# Reshaping an antibody Fv against an archaeal DNA-binding protein

The starting design is an antibody Fv set against helices and loops of a DNA-binding protein from Euryarchaeota. None of the structures or effects described here has been measured; all are model-based predictions.

Target: MKREVIIDTNGLMIPGQFGIDIFMELKRLGFDSYVVPRASVRELEKISTQGRGRDSTAAKIALSLLDRCTIVEKEGFADDVIMELATSKEDTVLTSDVELKKRLCSKGVSIVQLRERTHLSL

Starting design: VH: QVQLVQSGAEVKKPGESVKVSCKASGYTFKIRLIHWVRQAPGQGLEWMGWIFIHSGLEQYNEKFKGRVTITADKSTSTAYMELSSLRSEDTAVYYCARIQFFFDYWGQGTTVTVSS VL: DIQMTQSPSSLSASVGDRVTITCKASQNIEDYLAWYQQKPGKAPKLLISSADSLQSGVPSRFSGSGSGTDFTLTISSLQPEDFATYFCQQDGDEPITFGQGTKVEIK

Predicted starting complex, target first:
């Protein structure tokens, strides 16, 4: 019914880094449910307080956008949680992490990624 | 086309406040950072702060010690910068800008003159 | 605060000259560096973002290079419309800071 996309830490930082409305882009791609692991929220909280100004700012912006998302309460490191949540070609993940993309692609999971620093695509 | 149109020049006395407006057109305003930057006569550029329109999240250069307030009105696509307790050294051209990796749009500038 | 130091502060050049302007950051800013052109009475205009990415509509005679702390703007063949002041800007850390500017004048 709803098409969901799992968004990793780096995906939520895109609006602050590049000025791209990822929710408008994800809606354009057919997604209307945005899922974020609790571990990714913890990573953003750490970056917001301990990162450099640019990264800290992007993380603060990302945290302020969580009102658009559903947070999944699952224990573990963010990448591992994403691998447990995304199991097949019917699952979709927004990520720019090269290693995570390789792992997800090996399972047939669909990837949304930032292209040319201007837009999202499958 | 994206445009940022600022309010007109202002002449102020020390101790007064000034509020400069910046109206955006040509695209959706809500998921954007708007920055404020000033330039004193014959000087370089100085960053004052930014606002994230969606959440109202804001950040300021601590140099201004709480004298600057940046706000936005989503319904009118307008950002505002208010500088209080003006001093003669606040005489400058004030710019609003959208500063991103791929897009850089600046307002035309608002001259604020502070003199007794 | 990250200090941005430009060199030279001014230069004189003729149409057709190759012009090189440098910008040094007091700390590593990776590629979070932009170059701006500003003419008298006008707002700055973005030329280059991310150290080497030329903005749409900017002539190919402009190029940028560098990463970390040392950055260069090059104008391969100076044109009459290129006489202006040029600023670098970092946004790797807050506060966002600018170089003091380099004025390029006709010789």
């Amino acid at each position: 019914m709803k098409r969901e996309v799992i968004i990793d830490t780096n995906g939520l930082m895109i609006p602050g880094q590049f000025g791209i409305d990822i929710f408008m882009e994800l809606k354009r791609l057919g997604f209307d449910s945005y899922v974020v692991p609790r571990a990714s929220v913890r990573e953003l909280e750490k970056i917001s307080t301990q990162g450099r100004g640019r990264d800290s700012t992007a993380a603060k912006i990302a945290l302020s956008l969580l009102d658009r998302c559903t947070i999944v309460e699952k224990e573990g490191f963010a990448d591992d949680v994403i691998m447990e949540l995304a199991t097949s070609k019917e699952d979709t993940v927004l990520t720019s992490d090269v290693e995570l993309k390789k792992r997800l692609c090996s399972k047939g999971v669909s990837i949304v990624q930032l292209r040319e620093r201007t837009h999202l695509s499958l | 086309q994206v445009q940022l149109v600022q309010s007109g020049a202002e002449v102020k006395k020390p101790g007064e406040s000034v509020k400069v407006s910046c109206k955006a057109s040509g695209y959706t305003f809500k998921i954007r950072l708007i920055h404020w930057v000033r330039q004193a006569p014959g000087q370089g550029l100085e960053w004052m702060g930014w606002i994230f329109i969606h959440s109202g999240l804001e950040q300021y250069n601590e140099k201004f010690k709480g004298r600057v307030t940046i706000t936005a009105d989503k319904s009118t696509s307008t950002a505002y910068m208010e500088l209080s307790s003006l001093r003669s050294e606040d005489t400058a051209v004030y710019y609003c800008a959208r500063i991103q990796f791929f897009f850089d749009y600046w307002g035309q500038g608002t001259t604020v003159t502070v003199s007794s | 605060d990250i200090q941005m130091t430009q060199s030279p502060s001014s230069l004189s050049a003729s149409v057709g000259d190759r012009v090189t302007i440098t910008c040094k950051a007091s700390q590593n800013i990776e590629d979070y560096l932009a170059w701006y052109q500003q003419k008298p009475g006008k707002a700055p205009k973005l030329l280059i973002s991310s150290a080497d990415s030329l903005q749409s509509g900017v002539p190919s005679r402009f190029s940028g290079s560098g990463s970390g702390t040392d950055f260069t703007l090059t104008i391969s063949s100076l044109q009459p419309e290129d006489f202006a002041t040029y600023f670098c800007q970092q946004d790797g850390d807050e506060p966002i800071t600018f170089g003091q500017g380099t004025k390029v004048e006709i010789k």

Numbering is sequential along each chain. Heavy-chain CDR-H2 lies along the target helix bearing Thr57, Lys60, Ile61, Ser64 and Leu65. CDR-H3 covers target Gln17, Phe18, Arg54 and Arg117, while the light chain meets target Arg52 and Arg54. Each design is compared with its parent, the best design so far.

## Heavy-chain Q100H

Gln100 in CDR-H3 rests on target Phe18 and hydrogen-bonds to the Gly19 backbone. Predicted affinity for Q100H is essentially unaltered, so the parent stays. Histidine only grazes target Gln17 and Phe18, suggesting that the glutamine's contacts are dispensable.

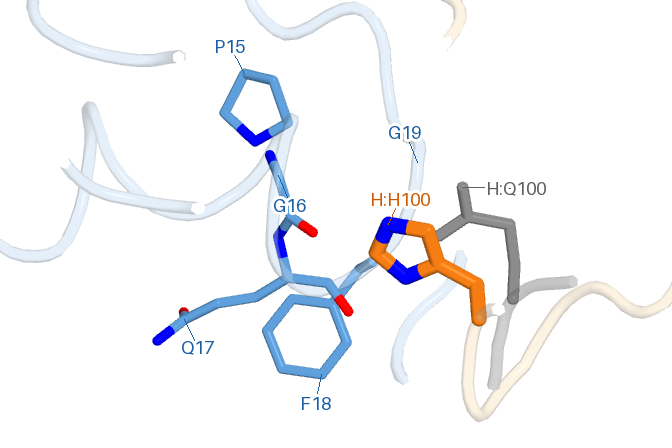
Heavy-chain Q100H near target Gln17, Phe18 and Gly19, with the old side chain gray, the new one orange and the target blue. The close-ups each come from a single predicted structure, whose polar contacts are dashed; some don't hold up in repeat predictions, and the text doesn't count them.

## Heavy-chain H54E and light-chain I96L

Heavy-chain His54 leans on target Leu65; light-chain Ile96 has no stable target contact. With both substitutions, the target is predicted to be engaged better, and this design becomes the parent.

Glu54 keeps Leu65 and forms a salt bridge with target Arg68, despite the nearby negative charge of target Asp21. Leu96 remains out of contact, while light-chain Asp93 gains a bridge to target Arg52. Charge pairing plausibly helps, though neither substitution is tried alone.

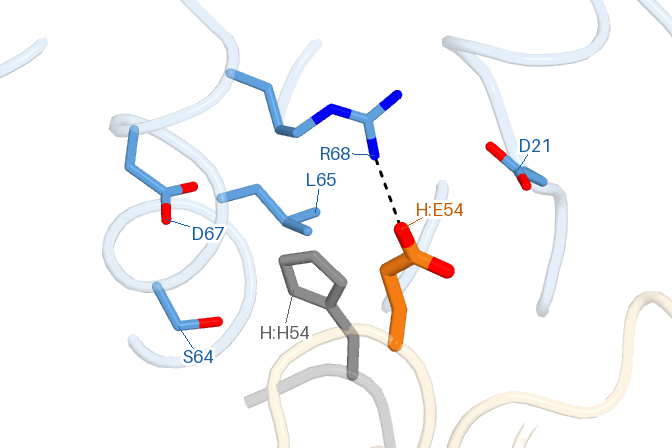
Heavy-chain H54E with target Asp21, Leu65 and Arg68.

## Heavy-chain R32Y and light-chain D91Y

Heavy-chain Arg32 brushes target Gly19. Light-chain Asp91 forms a salt bridge with target Arg54 and a backbone hydrogen bond with Gly53. In this variant, modelled recognition is intact, and the parent is retained.

Tyr32 has no lasting contact and Tyr91 merely skims Arg54. New packing of heavy-chain Phe29 on target Met24 may offset the lost bridge.

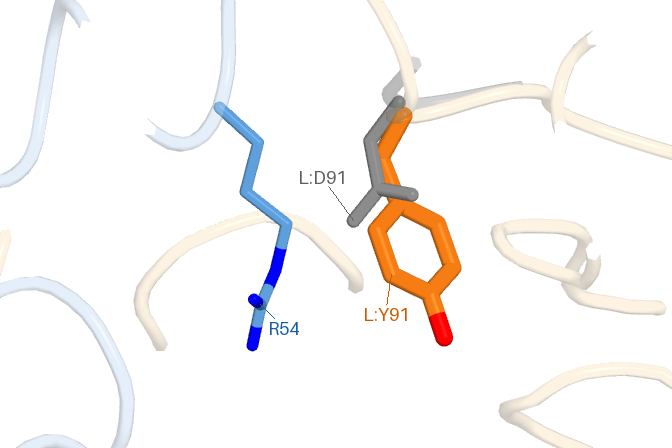
Light-chain D91Y beside target Arg54, with the old binder overlaid on the new pose.

## Light-chain G92A

Gly92 in CDR-L3 hydrogen-bonds through its backbone to target Arg52 and Gly53. Predicted affinity improves, and G92A is carried forward.

Ala92 keeps only the Gly53 bond, and light-chain Tyr32 now also packs against Gly53. Alanine restricts backbone motion more than glycine, so it may steady the loop.

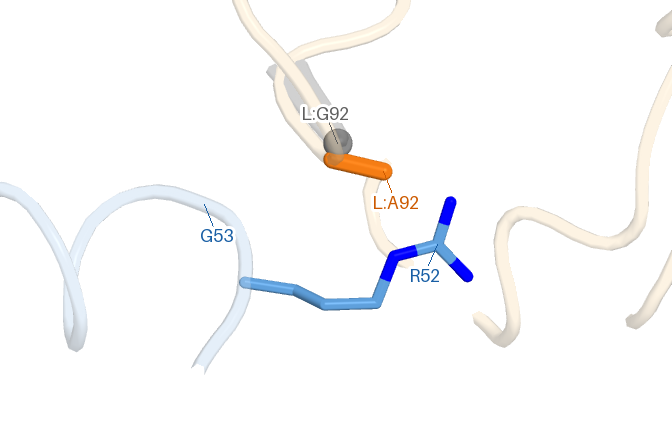
Light-chain G92A with target Arg52 and Gly53.

## Heavy-chain R32F and F101E

In this parent, Arg32 hydrogen-bonds to the target Gly19 backbone, and Phe101 lies against target Arg54. With R32F and F101E in place, computed engagement is better, making this the new parent.

Glu101 still packs on Arg54 and adds a salt bridge. Phe32 makes no steady contact, but heavy-chain Arg98 takes over the Gly19 bond, and heavy-chain Thr28 reaches target Met24. The added bridge is a likely contributor, though the substitutions' effects cannot be separated.

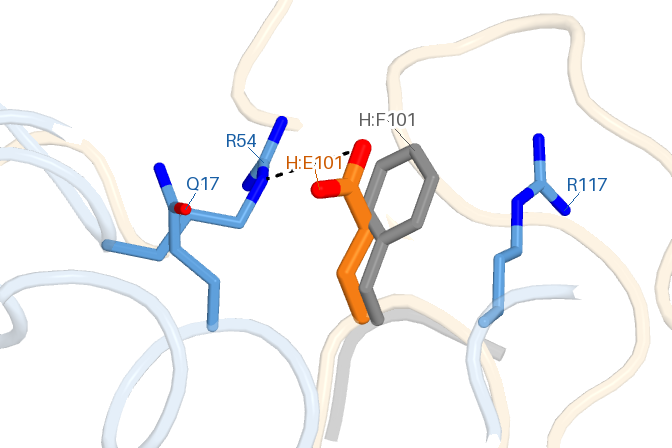
Heavy-chain F101E with target Gln17, Arg54 and Arg117.

## Heavy-chain T28V and L57Y

Thr28 touches target Asp21 and Met24, while Leu57 sits against target Lys60, Ile61 and Ser64. Predicted recognition is poorer in this variant, so the parent stays.

Val28 loses both contacts, and Tyr57 keeps Lys60 and Ser64 but misses Ile61. A flat ring may fit this helix less well than branched leucine, although either substitution could be responsible.

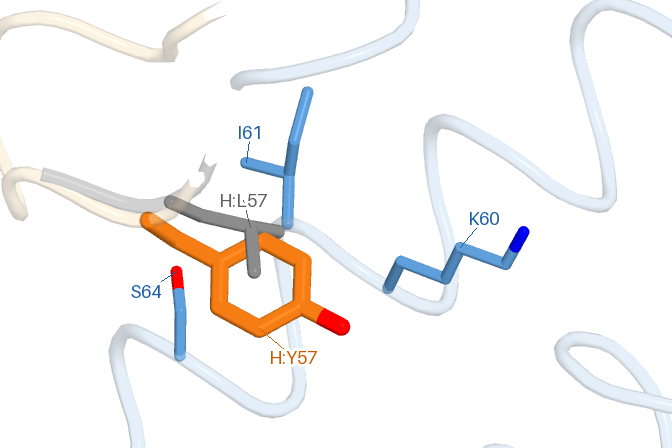
Heavy-chain L57Y with target Lys60, Ile61 and Ser64.

## Light-chain Y32D and A92R

Tyr32 spans target Arg52, Gly53 and Arg54; Ala92 makes its backbone bond to Gly53. Modelled affinity for the pair is compromised, and neither is kept.

Asp32 gains a salt bridge to Arg52 but gives up the ring's broad packing. Arg92 keeps the backbone bond and lies against Arg52. Lost packing, crowded positive charges, or both may outweigh the new bridge.

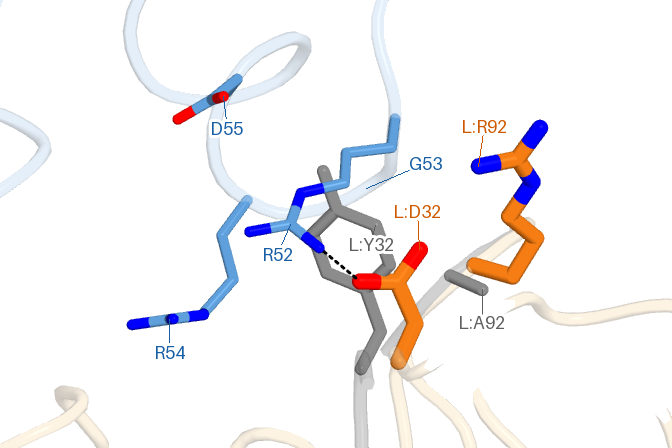
Light-chain Y32D and A92R with target Arg52, Gly53, Arg54 and Asp55.

## Heavy-chain L57Q

Leu57 covers target Lys60, Ile61 and Ser64. With L57Q in place, the target is predicted to be engaged far worse than by the parent, which stays.

Glutamine scarcely reaches Lys60, and heavy-chain contacts with target Met24 and Leu65 also disappear. This lone substitution suggests that the site needs nonpolar packing, which a polar amide of similar size cannot supply.

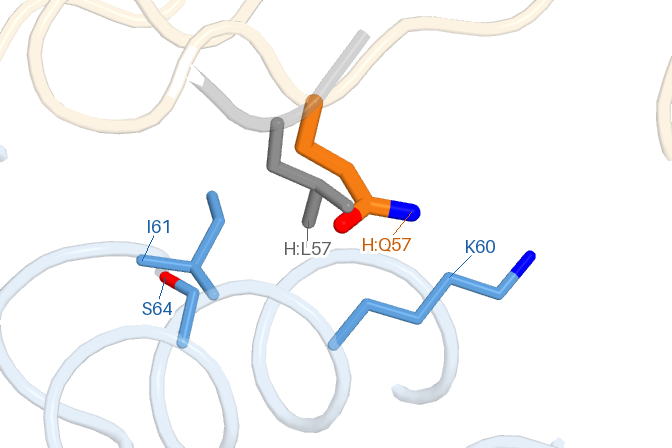
Heavy-chain L57Q with target Lys60, Ile61 and Ser64.

## Heavy-chain R98Y and light-chain D93Y

Heavy-chain Arg98 hydrogen-bonds to the target Gly19 backbone, and light-chain Asp93 pairs with target Arg52. Computed recognition remains intact, leaving the parent in place.

Tyr98 only brushes target Phe18 and Gly19. Tyr93 packs on Arg52 and hydrogen-bonds to it, and light-chain Glu30 also meets that arginine. These contacts may compensate for those lost.

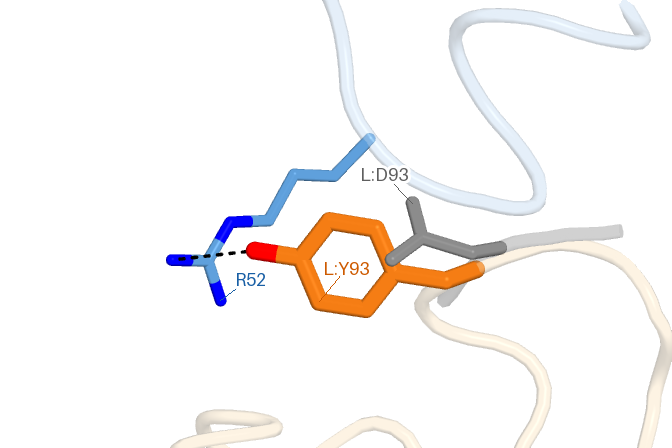
Light-chain D93Y with target Arg52.

## Light-chain D93K

Here the salt bridge from Asp93 to target Arg52 faces a charge reversal. Predicted affinity is about the same, and the parent is retained.

Lys93 just grazes target Gly53, while light-chain Tyr32 gains a hydrogen bond to target Asp55. Together with the tyrosine variant, this suggests that the Asp93 bridge is replaceable.

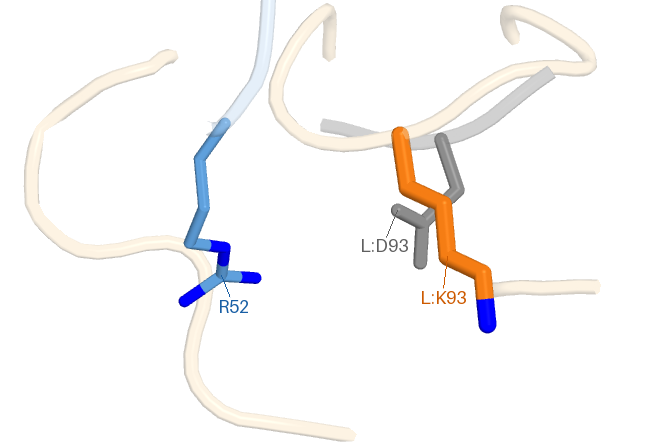
Light-chain D93K near target Arg52.

## Heavy-chain I31M

Ile31 in CDR-H1 touches target Gly19 and Asp21. With I31M in place, modelled engagement is better, and this design becomes the parent.

Met31 keeps both contacts, extends to target Pro15, Ile20, Phe23 and Leu65, and adds a backbone hydrogen bond with Gly19. Heavy-chain Phe29 settles on Gly19 and Ile20, though a few other contacts lapse. Long, flexible methionine probably fills a hydrophobic pocket beyond isoleucine's reach.

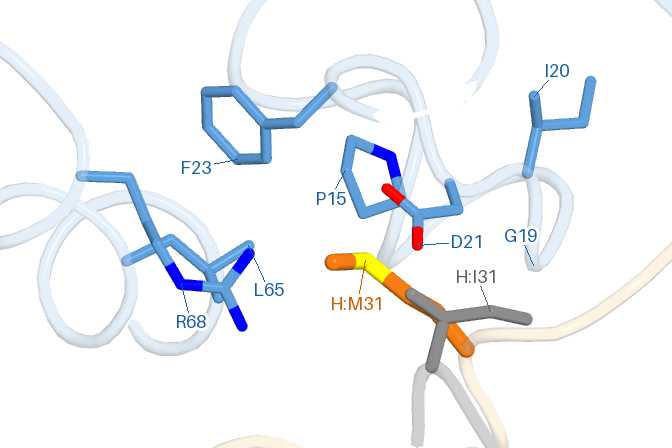
Heavy-chain I31M with target Pro15, Gly19, Ile20, Asp21, Phe23 and Leu65.

## Heavy-chain W50V and light-chain I29L

Heavy-chain Trp50 rests on target Thr57; light-chain Ile29 has only a glancing contact with target Arg52. Recognition is predicted to be poorer, so the parent stays.

Val50 loses Thr57, while Leu29 behaves much like isoleucine. The pose shifts and CDR-H1 contacts rearrange. The large tryptophan ring may help seat the Fv, though its effect is not isolated.

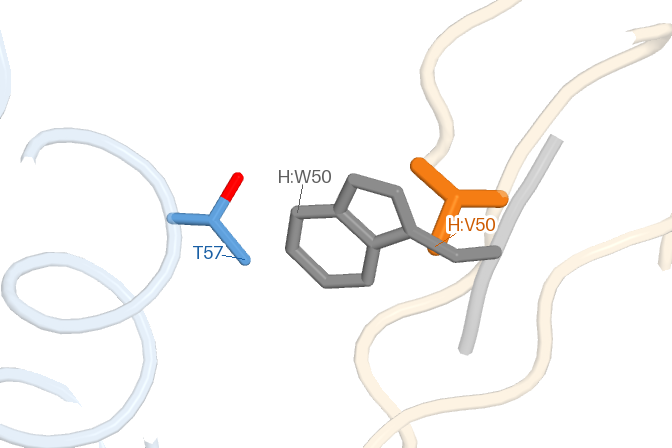
Heavy-chain W50V near target Thr57.

## Heavy-chain S55H and L57D

Ser55 hydrogen-bonds to target Ser64, beside Leu57 on target Lys60, Ile61 and Ser64. Predicted affinity is severely compromised, and both substitutions are dropped.

His55 touches Ser64 without the hydrogen bond. Asp57 makes no stable contact, even with positively charged Lys60. As with glutamine, lost nonpolar packing at position 57 is a likely cause, and S55H may add to it.

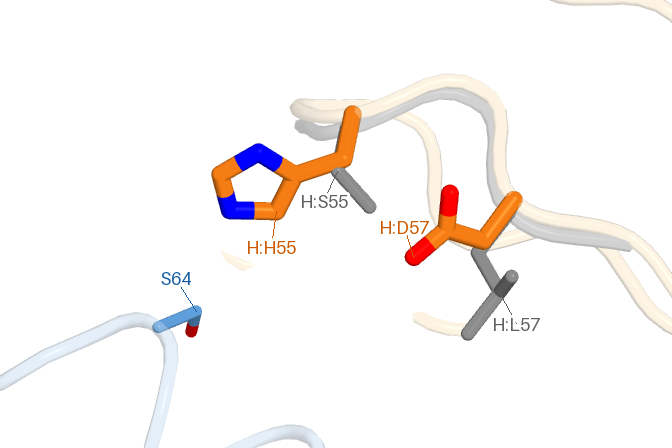
Heavy-chain S55H and L57D near target Ser64, with the old binder overlaid on the new pose.

## Heavy-chain I99F

Ile99 in CDR-H3 has no steady target contact. With I99F in place, computed engagement is worse, and the parent stays.

Phe99 makes no contact either, yet heavy-chain Thr28 and Phe29 lose packing on target Thr118, Gly19 and Ile20. Direct contacts do not explain the result; the larger ring may disturb neighboring loops.

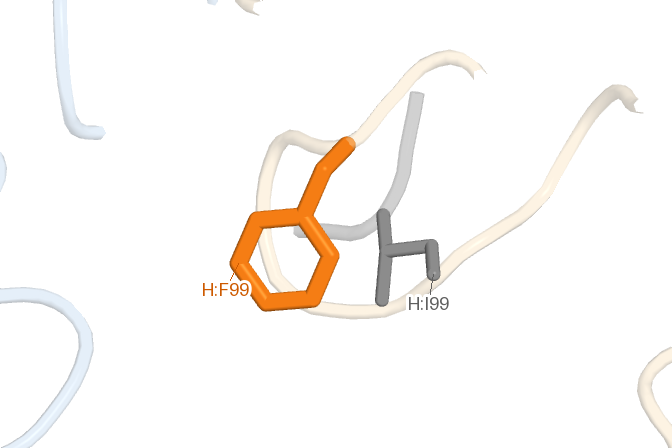
Heavy-chain I99F, with no target residue close enough to be drawn.

## Heavy-chain F29P and F52A

Phe29 lies on target Gly19, Ile20 and Thr118, and Phe52 covers target Ile61 and Leu65. Modelled recognition is far poorer, so neither substitution is kept.

Pro29 touches target Met24 instead, Ala52 retains only Ile61, and heavy-chain Met31 loses target Phe23. Removing both rings probably strips away hydrophobic packing, and proline may also distort CDR-H1.

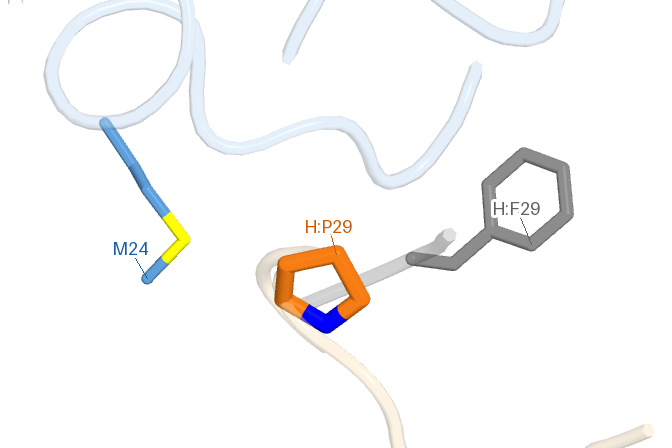
Heavy-chain F29P near target Met24, with the old binder overlaid on the new pose.

## The best design

The best design carries heavy-chain I31M, R32F, H54E and F101E with light-chain G92A and I96L. It is predicted to bind far better than the starting design, with a confidently modelled interface.

Final design: VH: QVQLVQSGAEVKKPGESVKVSCKASGYTFKMFLIHWVRQAPGQGLEWMGWIFIESGLEQYNEKFKGRVTITADKSTSTAYMELSSLRSEDTAVYYCARIQEFFDYWGQGTTVTVSS VL: DIQMTQSPSSLSASVGDRVTITCKASQNIEDYLAWYQQKPGKAPKLLISSADSLQSGVPSRFSGSGSGTDFTLTISSLQPEDFATYFCQQDADEPLTFGQGTKVEIK

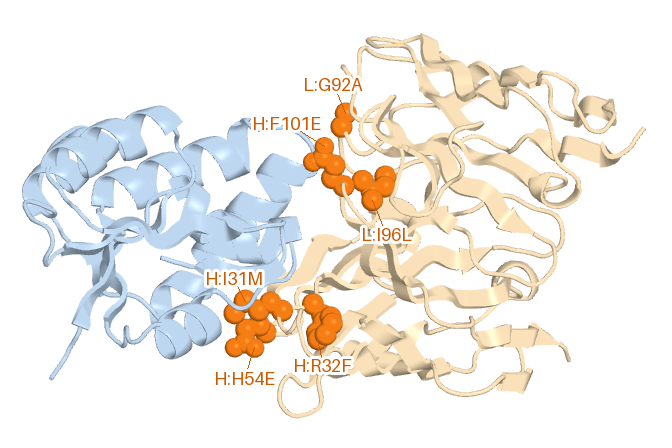
The final complex, with the target pale blue, the binder pale orange and side chains that differ from the start as orange spheres.

## What this target wants

The predictions favor close nonpolar packing bordered by acidic residues. Heavy-chain Met31 supplies a long hydrophobic side chain among target Pro15, Ile20, Phe23 and Leu65, and heavy-chain Leu57 a branched one against Lys60, Ile61 and Ser64. The favored designs also keep aromatic rings at heavy-chain Phe29, Trp50 and Phe52 and light-chain Tyr32, although each is changed only alongside another substitution.

Heavy-chain Glu54 and Glu101, each gained as part of a pair, complement target Arg68 and Arg54. Light-chain Ala92 suits the backbone contact with target Gly53. Heavy-chain position 100 and light-chain position 93 appear more tolerant.

The predictions argue against polar residues at heavy-chain position 57, a bulky ring at heavy-chain position 99, and giving up broad aromatic packing, even where a salt bridge is gained.